Student: A lysine sits just past a glycine-rich loop at this site on bacterial shikimate kinase. How does our minibinder meet it?

Target: MDNIVLIGFMGTGKSTVGQHLSERLELEFVDSDEVIEERAGREISSIFAEYGEEYFRDLETEVITDLSRQQRLVISTGGGVVLRQENIEQLRKKGTIILLTAEPEVILDRVKDSDRPLLEVPEPLEKIKEMLADRREYYDITEYKIDTSQMSVAEVVAEIEKIISNEGG

Starting binder: QKKEEEIKKKIKELKEKFMKYLKDFGEKKRAAKAKLAAAKKAGKIDENMKNLAVALLESYDIFEFNYYMYKEQLKKLEEELKKAQQ

Folding the sequences together gives this model.
């Protein structure tokens, strides 16, 4: 079994879907940002504050390269993974890349109870829409796209299973 | 000149807010990780701990969204400052 790679914006359900999918298919679940932190021995906030975004992106590429050489993983990727084409090229070698999406309003509802996604800015919904628009071309790298807005986790997992079965067929 | 100083003040305030956010984010995250590690070691993962684990994983993209919002605001203020200095 090759890898299953989940990409998408915040609030699209990558972690929840990824964990349920890995349990159902008896695969190992991995979150790329968690692996980056483990490798660096530092939290993401410290990495950004002390070394900057580019340093984090370099670590991210190293982690993605290592994960892409493995098999039988469900990989939940950080939002920035799609920003470097080399990450996508590595992941595609032994994996099926699946984009999870959600409507901007649904994203806002899902994230509002966490570490608040905004620095107290006006019109957070419009900011989400702007970032999704900026990311549109970066997400146009797979034909497998699932809008999770009105779907249960079980329904999303079932759709992924259909995609994986067709890839094998 | 007065406009320039007002913009510099806004930049300083934005940076201070973001540094506070970074500190708070790191503290909350370390506390959550410690809680999960203790629960895992004790073999006591209940529904609350599962929810905490998912929230911890989902926090990475929320952090990146906030970082980009900070950078966007900072860029706008820096452009305003540059115009005010002309």

Tutor: That is target K14, which forms a salt bridge with binder D61. The binder's second helix, from L57 onward, supplies most contacts, helped by its first. Every structure and outcome here is computed, with no assay behind it.

Student: With the start as the reference, what do binder changes L22Q, G26S, L57K and E64S do?

Tutor: The mutant is predicted to bind far worse. K57 pairs with target E34 but gives up leucine's packing on S15, F29 and D31. S64 loses the salt bridge to target R57, and Q22 barely reaches the target. One new ion pair apparently cannot cover these losses.

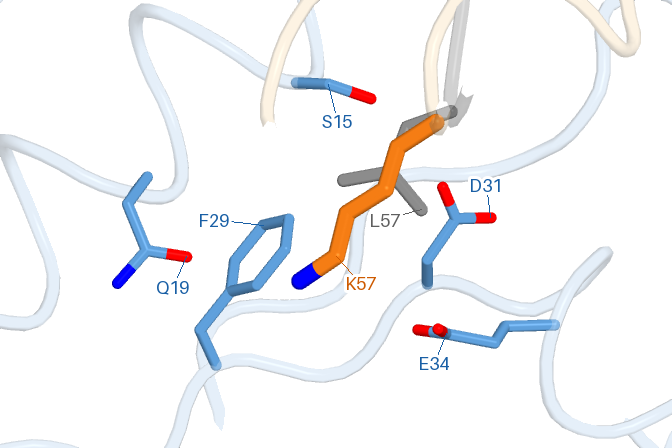
L57K near target S15, F29, D31 and E34, with the old side chain gray, the new orange and the target blue. In every panel, a dashed line is a polar contact in that particular model; the text goes by what most predictions agree on, which may be fewer bonds.

Student: And K29R, R30A, F63S and N66R?

Tutor: The predicted effect is strongly negative. Serine cannot replace F63's ring against target I44, S45 and F48, and A30 drops a salt bridge to target E43. Both arginines preserve the earlier polar contacts, so the shortened side chains are likelier causes.

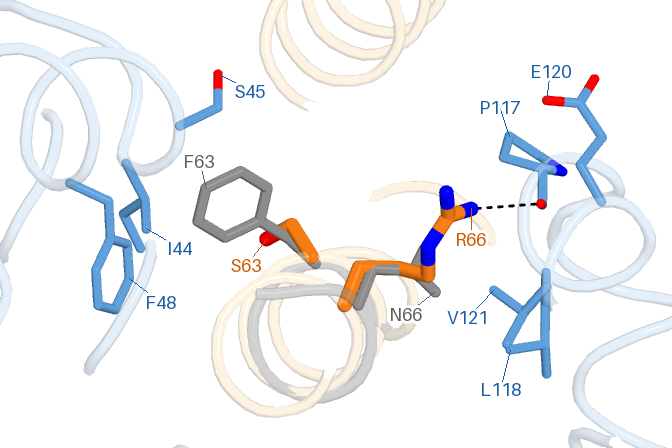
N66R and F63S with target I44, F48, P117 and V121.

Student: What about L57M, E58D, F63E and Y70R?

Tutor: Much worse binding is predicted. D58 and E63 gain hydrogen bonds to target serines, but E63 trades aromatic packing for a negative charge near target E37, plausibly a poor exchange. M57 retains only target F29.

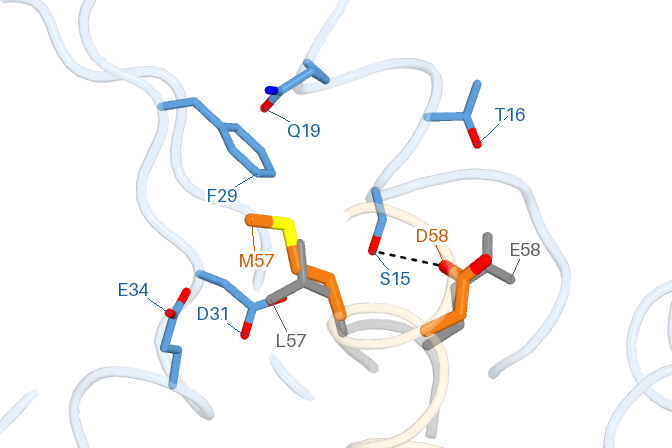
L57M and E58D near target S15, F29 and D31.

Student: K29Q, Y60P and F63M?

Tutor: The predicted effect is neutral. Methionine covers the same target residues as F63, suggesting a flexible hydrophobic chain can serve. Proline, usually awkward in helices, still touches target D33 and I44 but loses tyrosine's hydrogen bond to E37. The reference stays.

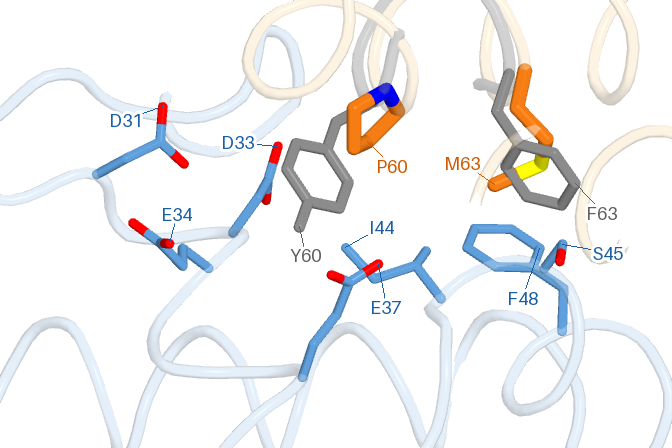
Y60P and F63M beside target D33, E37, I44 and F48.

Student: How do F25G, L57F, E64G and Y68I fare?

Tutor: They are predicted to bind far worse, in a different pose. The glycines remove packing on target I44 and S45 and the salt bridge to R57. I68 cannot hydrogen-bond to target E53 and R57 as tyrosine does, and F57 lands on target G11 and G13.

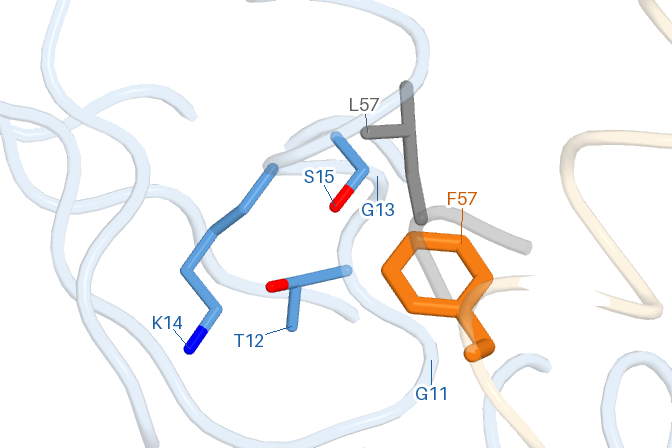
L57F near target G11 and G13, with the old binder laid onto the new pose.

Student: K29R, K35A and K75Q?

Tutor: Predicted binding is essentially unchanged, so none is kept. Arginine maintains the salt bridge to target E37, and the other two positions make no lasting contact.

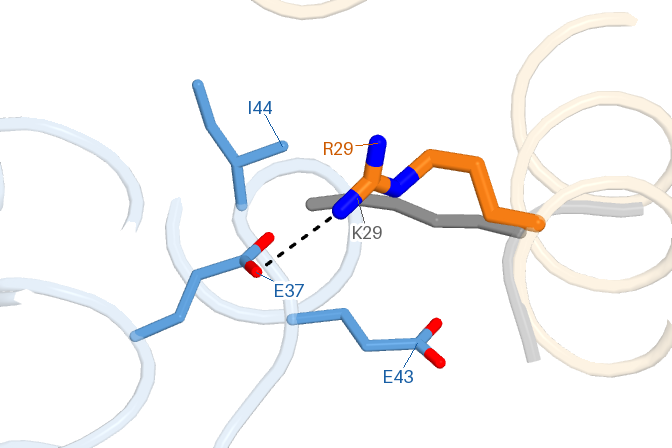
K29R beside target E37 and E43.

Student: What of G26Q, E58H and E64N?

Tutor: The predicted effect is sharply negative. N64 hydrogen-bonds to target D33 and the G79 backbone, but no longer pairs with R57. The pose shifts, and binder L57 and D61 lose packing, which may outweigh Q26's new contacts with target E43 and S45.

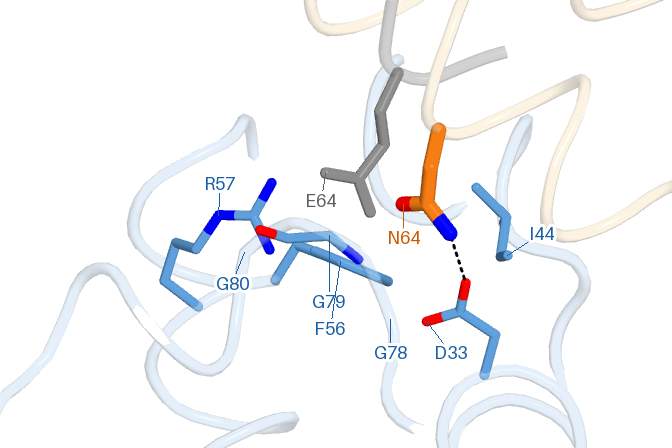
E64N among target D33, R57, G78 and G79.

Student: R30K, L57V, F65K and E72A?

Tutor: This mutant is predicted to bind far worse, and its placement is too uncertain to read contacts. In the reference, F65 nestles among target F9, M10, L118, I128 and M131. Burying a charge there is probably costly, though three other changes accompany it.

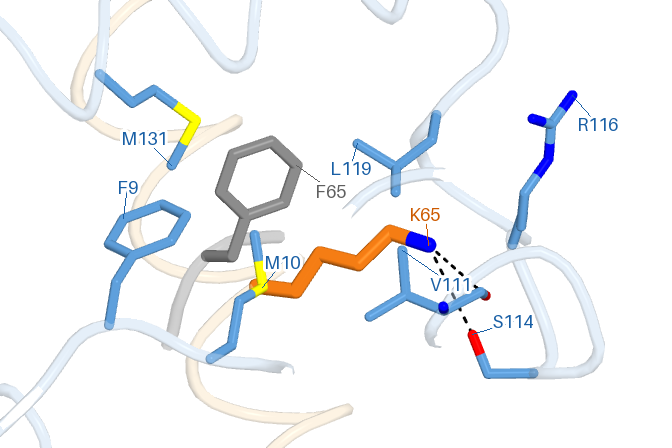
F65K with target F9, M10 and M131.

Student: G26E, K29Q and L57N?

Tutor: The predicted effect is positive, making this the reference. Where glycine offers almost nothing, E26 hydrogen-bonds to target S45 and S46, despite nearby E43's matching charge. N57 touches only target D31 and Q29 loses its salt bridge, but binder K50 now pairs with target E23. No change earns the credit alone.

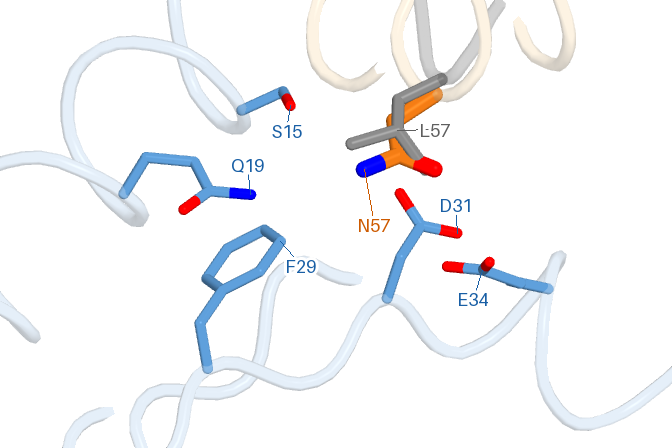
L57N near target S15, F29 and D31.

Student: From there, K17E, F18D, E64K and E72Q?

Tutor: Predicted binding holds about level, and the reference stands. K64 switches partners from target R57 to D33 while lying against F48 and F56, so either charge seems workable. Q72 turns the salt bridge with target K127 into a hydrogen bond. Neither E17 nor D18 engages the target.

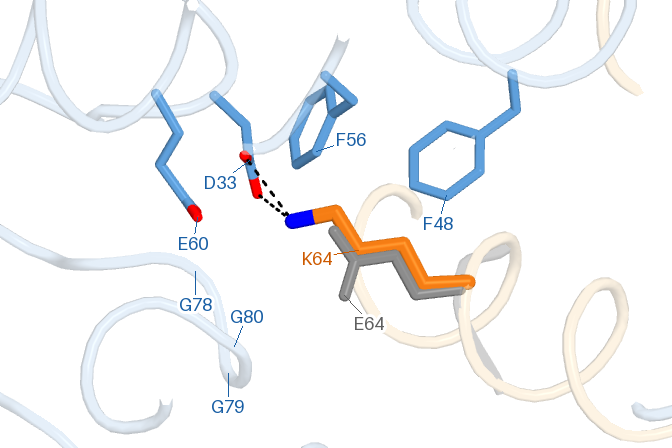
E64K among target D33, F48 and F56.

Student: D24Q, F25Y, D61T and F65Y?

Tutor: Together they are predicted to bind worse. Threonine forfeits D61's salt bridge to target K14 and its hydrogen bond to the G79 backbone. Y65's hydroxyl reaches target R135 and Y139, but the ring leaves K127 and I128. Either disturbance could be responsible.

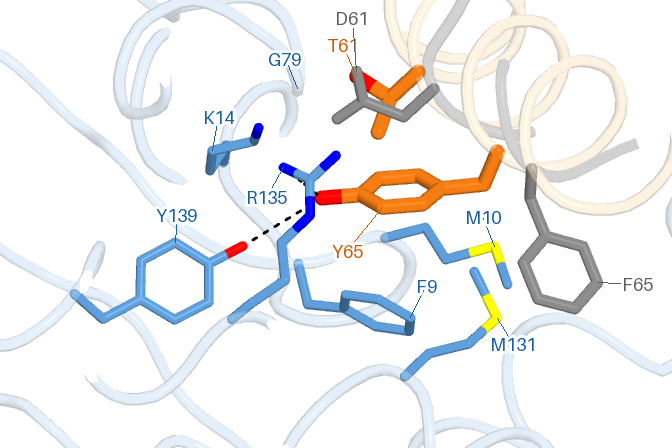
F65Y and D61T with target M10, K14, R135 and Y139.

Student: K17L, Y21F and E26R?

Tutor: The predicted effect is negligible, so we keep the reference. R26 still hydrogen-bonds to target S45 and S46, suggesting reach and polarity matter more than charge. F21 loosens from the target's loop at P117, while L17 gains packing on L119 and E120.

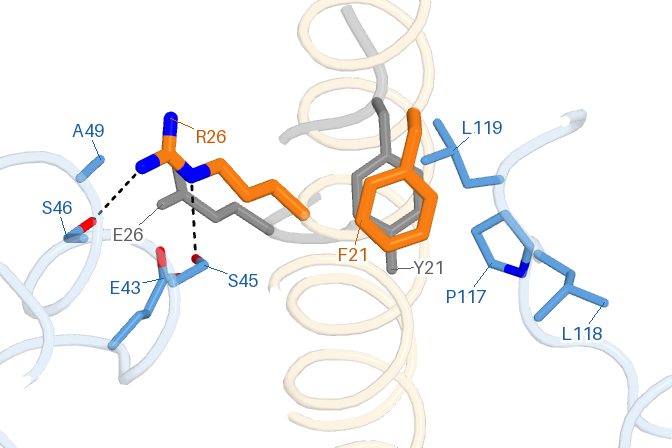
E26R and Y21F with target S45, S46, P117 and L119.

Student: K20E, E26G, N57K and F63M?

Tutor: Worse binding is predicted. Restoring glycine removes the hydrogen bonds to target S45 and S46, consistent with their being useful. But K57 also settles against target F29 and D31, and binder K50 loses target E23, so the cause is unresolved.

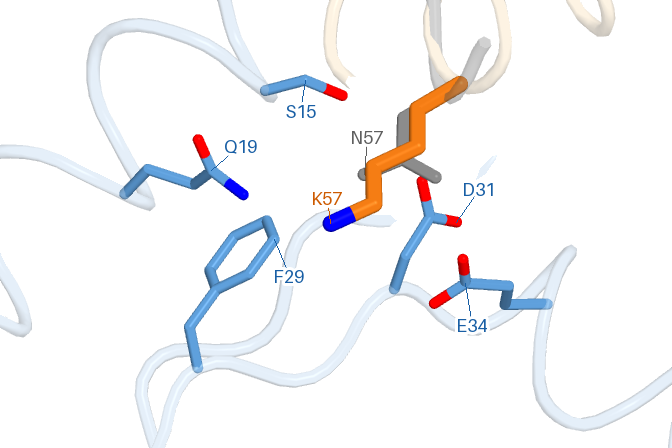
N57K near target F29 and D31.

Student: A53S, S59G, E64I and N66S?

Tutor: This mutant is predicted to bind better and becomes the reference. I64 gives up the salt bridge to target R57 and packs against I44, F48 and F56, a hydrophobic patch that plausibly suits it. S66 hydrogen-bonds to the target's L119 backbone and S53 to target Q19, while G59 only grazes R116. The gain may be shared.

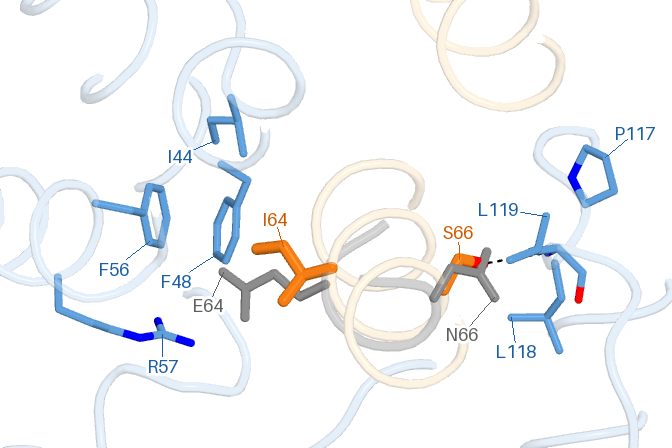
E64I and N66S with target I44, F48, F56 and L119.

Student: F25E, R30S and V54A?

Tutor: The predicted effect is negative. E25 forms a salt bridge with target R116 but sacrifices the ring's packing there and on S45. S30 lets go of target E43, and A54 barely reaches T16. Again, a new ion pair seems insufficient.

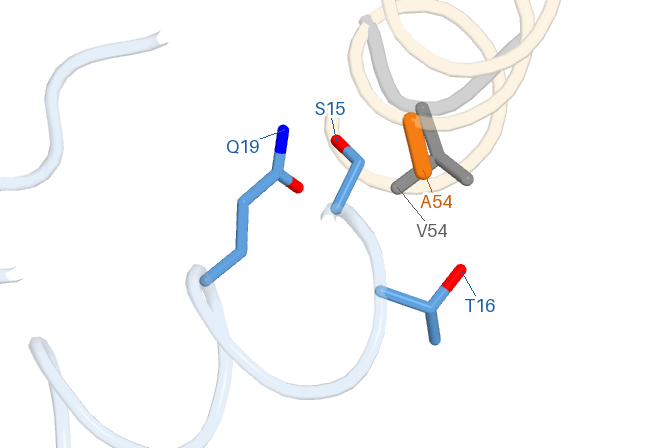
V54A near target S15, T16 and Q19.

Student: Which design comes out best?

Tutor: The one carrying G26E, K29Q, A53S, L57N, S59G, E64I and N66S, predicted to bind better than the start with a confidently modelled interface.

Its sequence: QKKEEEIKKKIKELKEKFMKYLKDFEEKQRAAKAKLAAAKKAGKIDENMKNLSVALNEGYDIFIFSYYMYKEQLKKLEEELKKAQQ

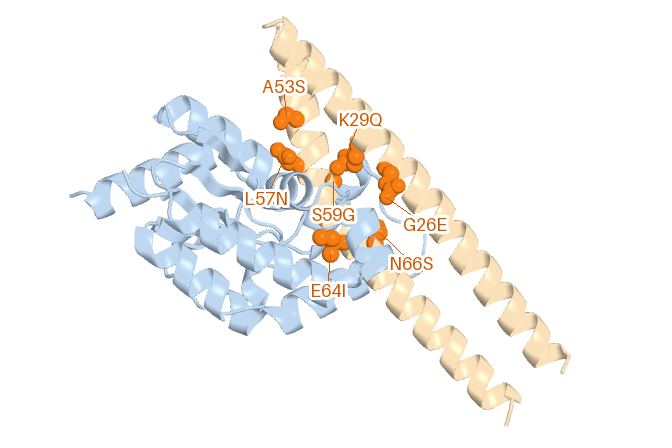
The whole final complex, target pale blue and binder pale orange, with side chains that differ from the start as orange spheres.

Student: So what does this target want?

Tutor: The predictions favor phenylalanine at binder position 65 against target F9, M10 and M131, isoleucine at 64 against I44, F48 and F56, and hydrophobic bulk at 25 and 63. Around these, they favor aspartate at 61 for target K14, tyrosine at 68 for E53 and R57, arginine at 30 for E43, a long polar side chain at 26 for S45 and S46, and serines at 53 and 66 for Q19 and the L119 backbone.

They disfavor charge at 25, 63 or 65, small residues at 64, and trading broad packing for a lone salt bridge. Since the changes come in groups, each preference remains an inference.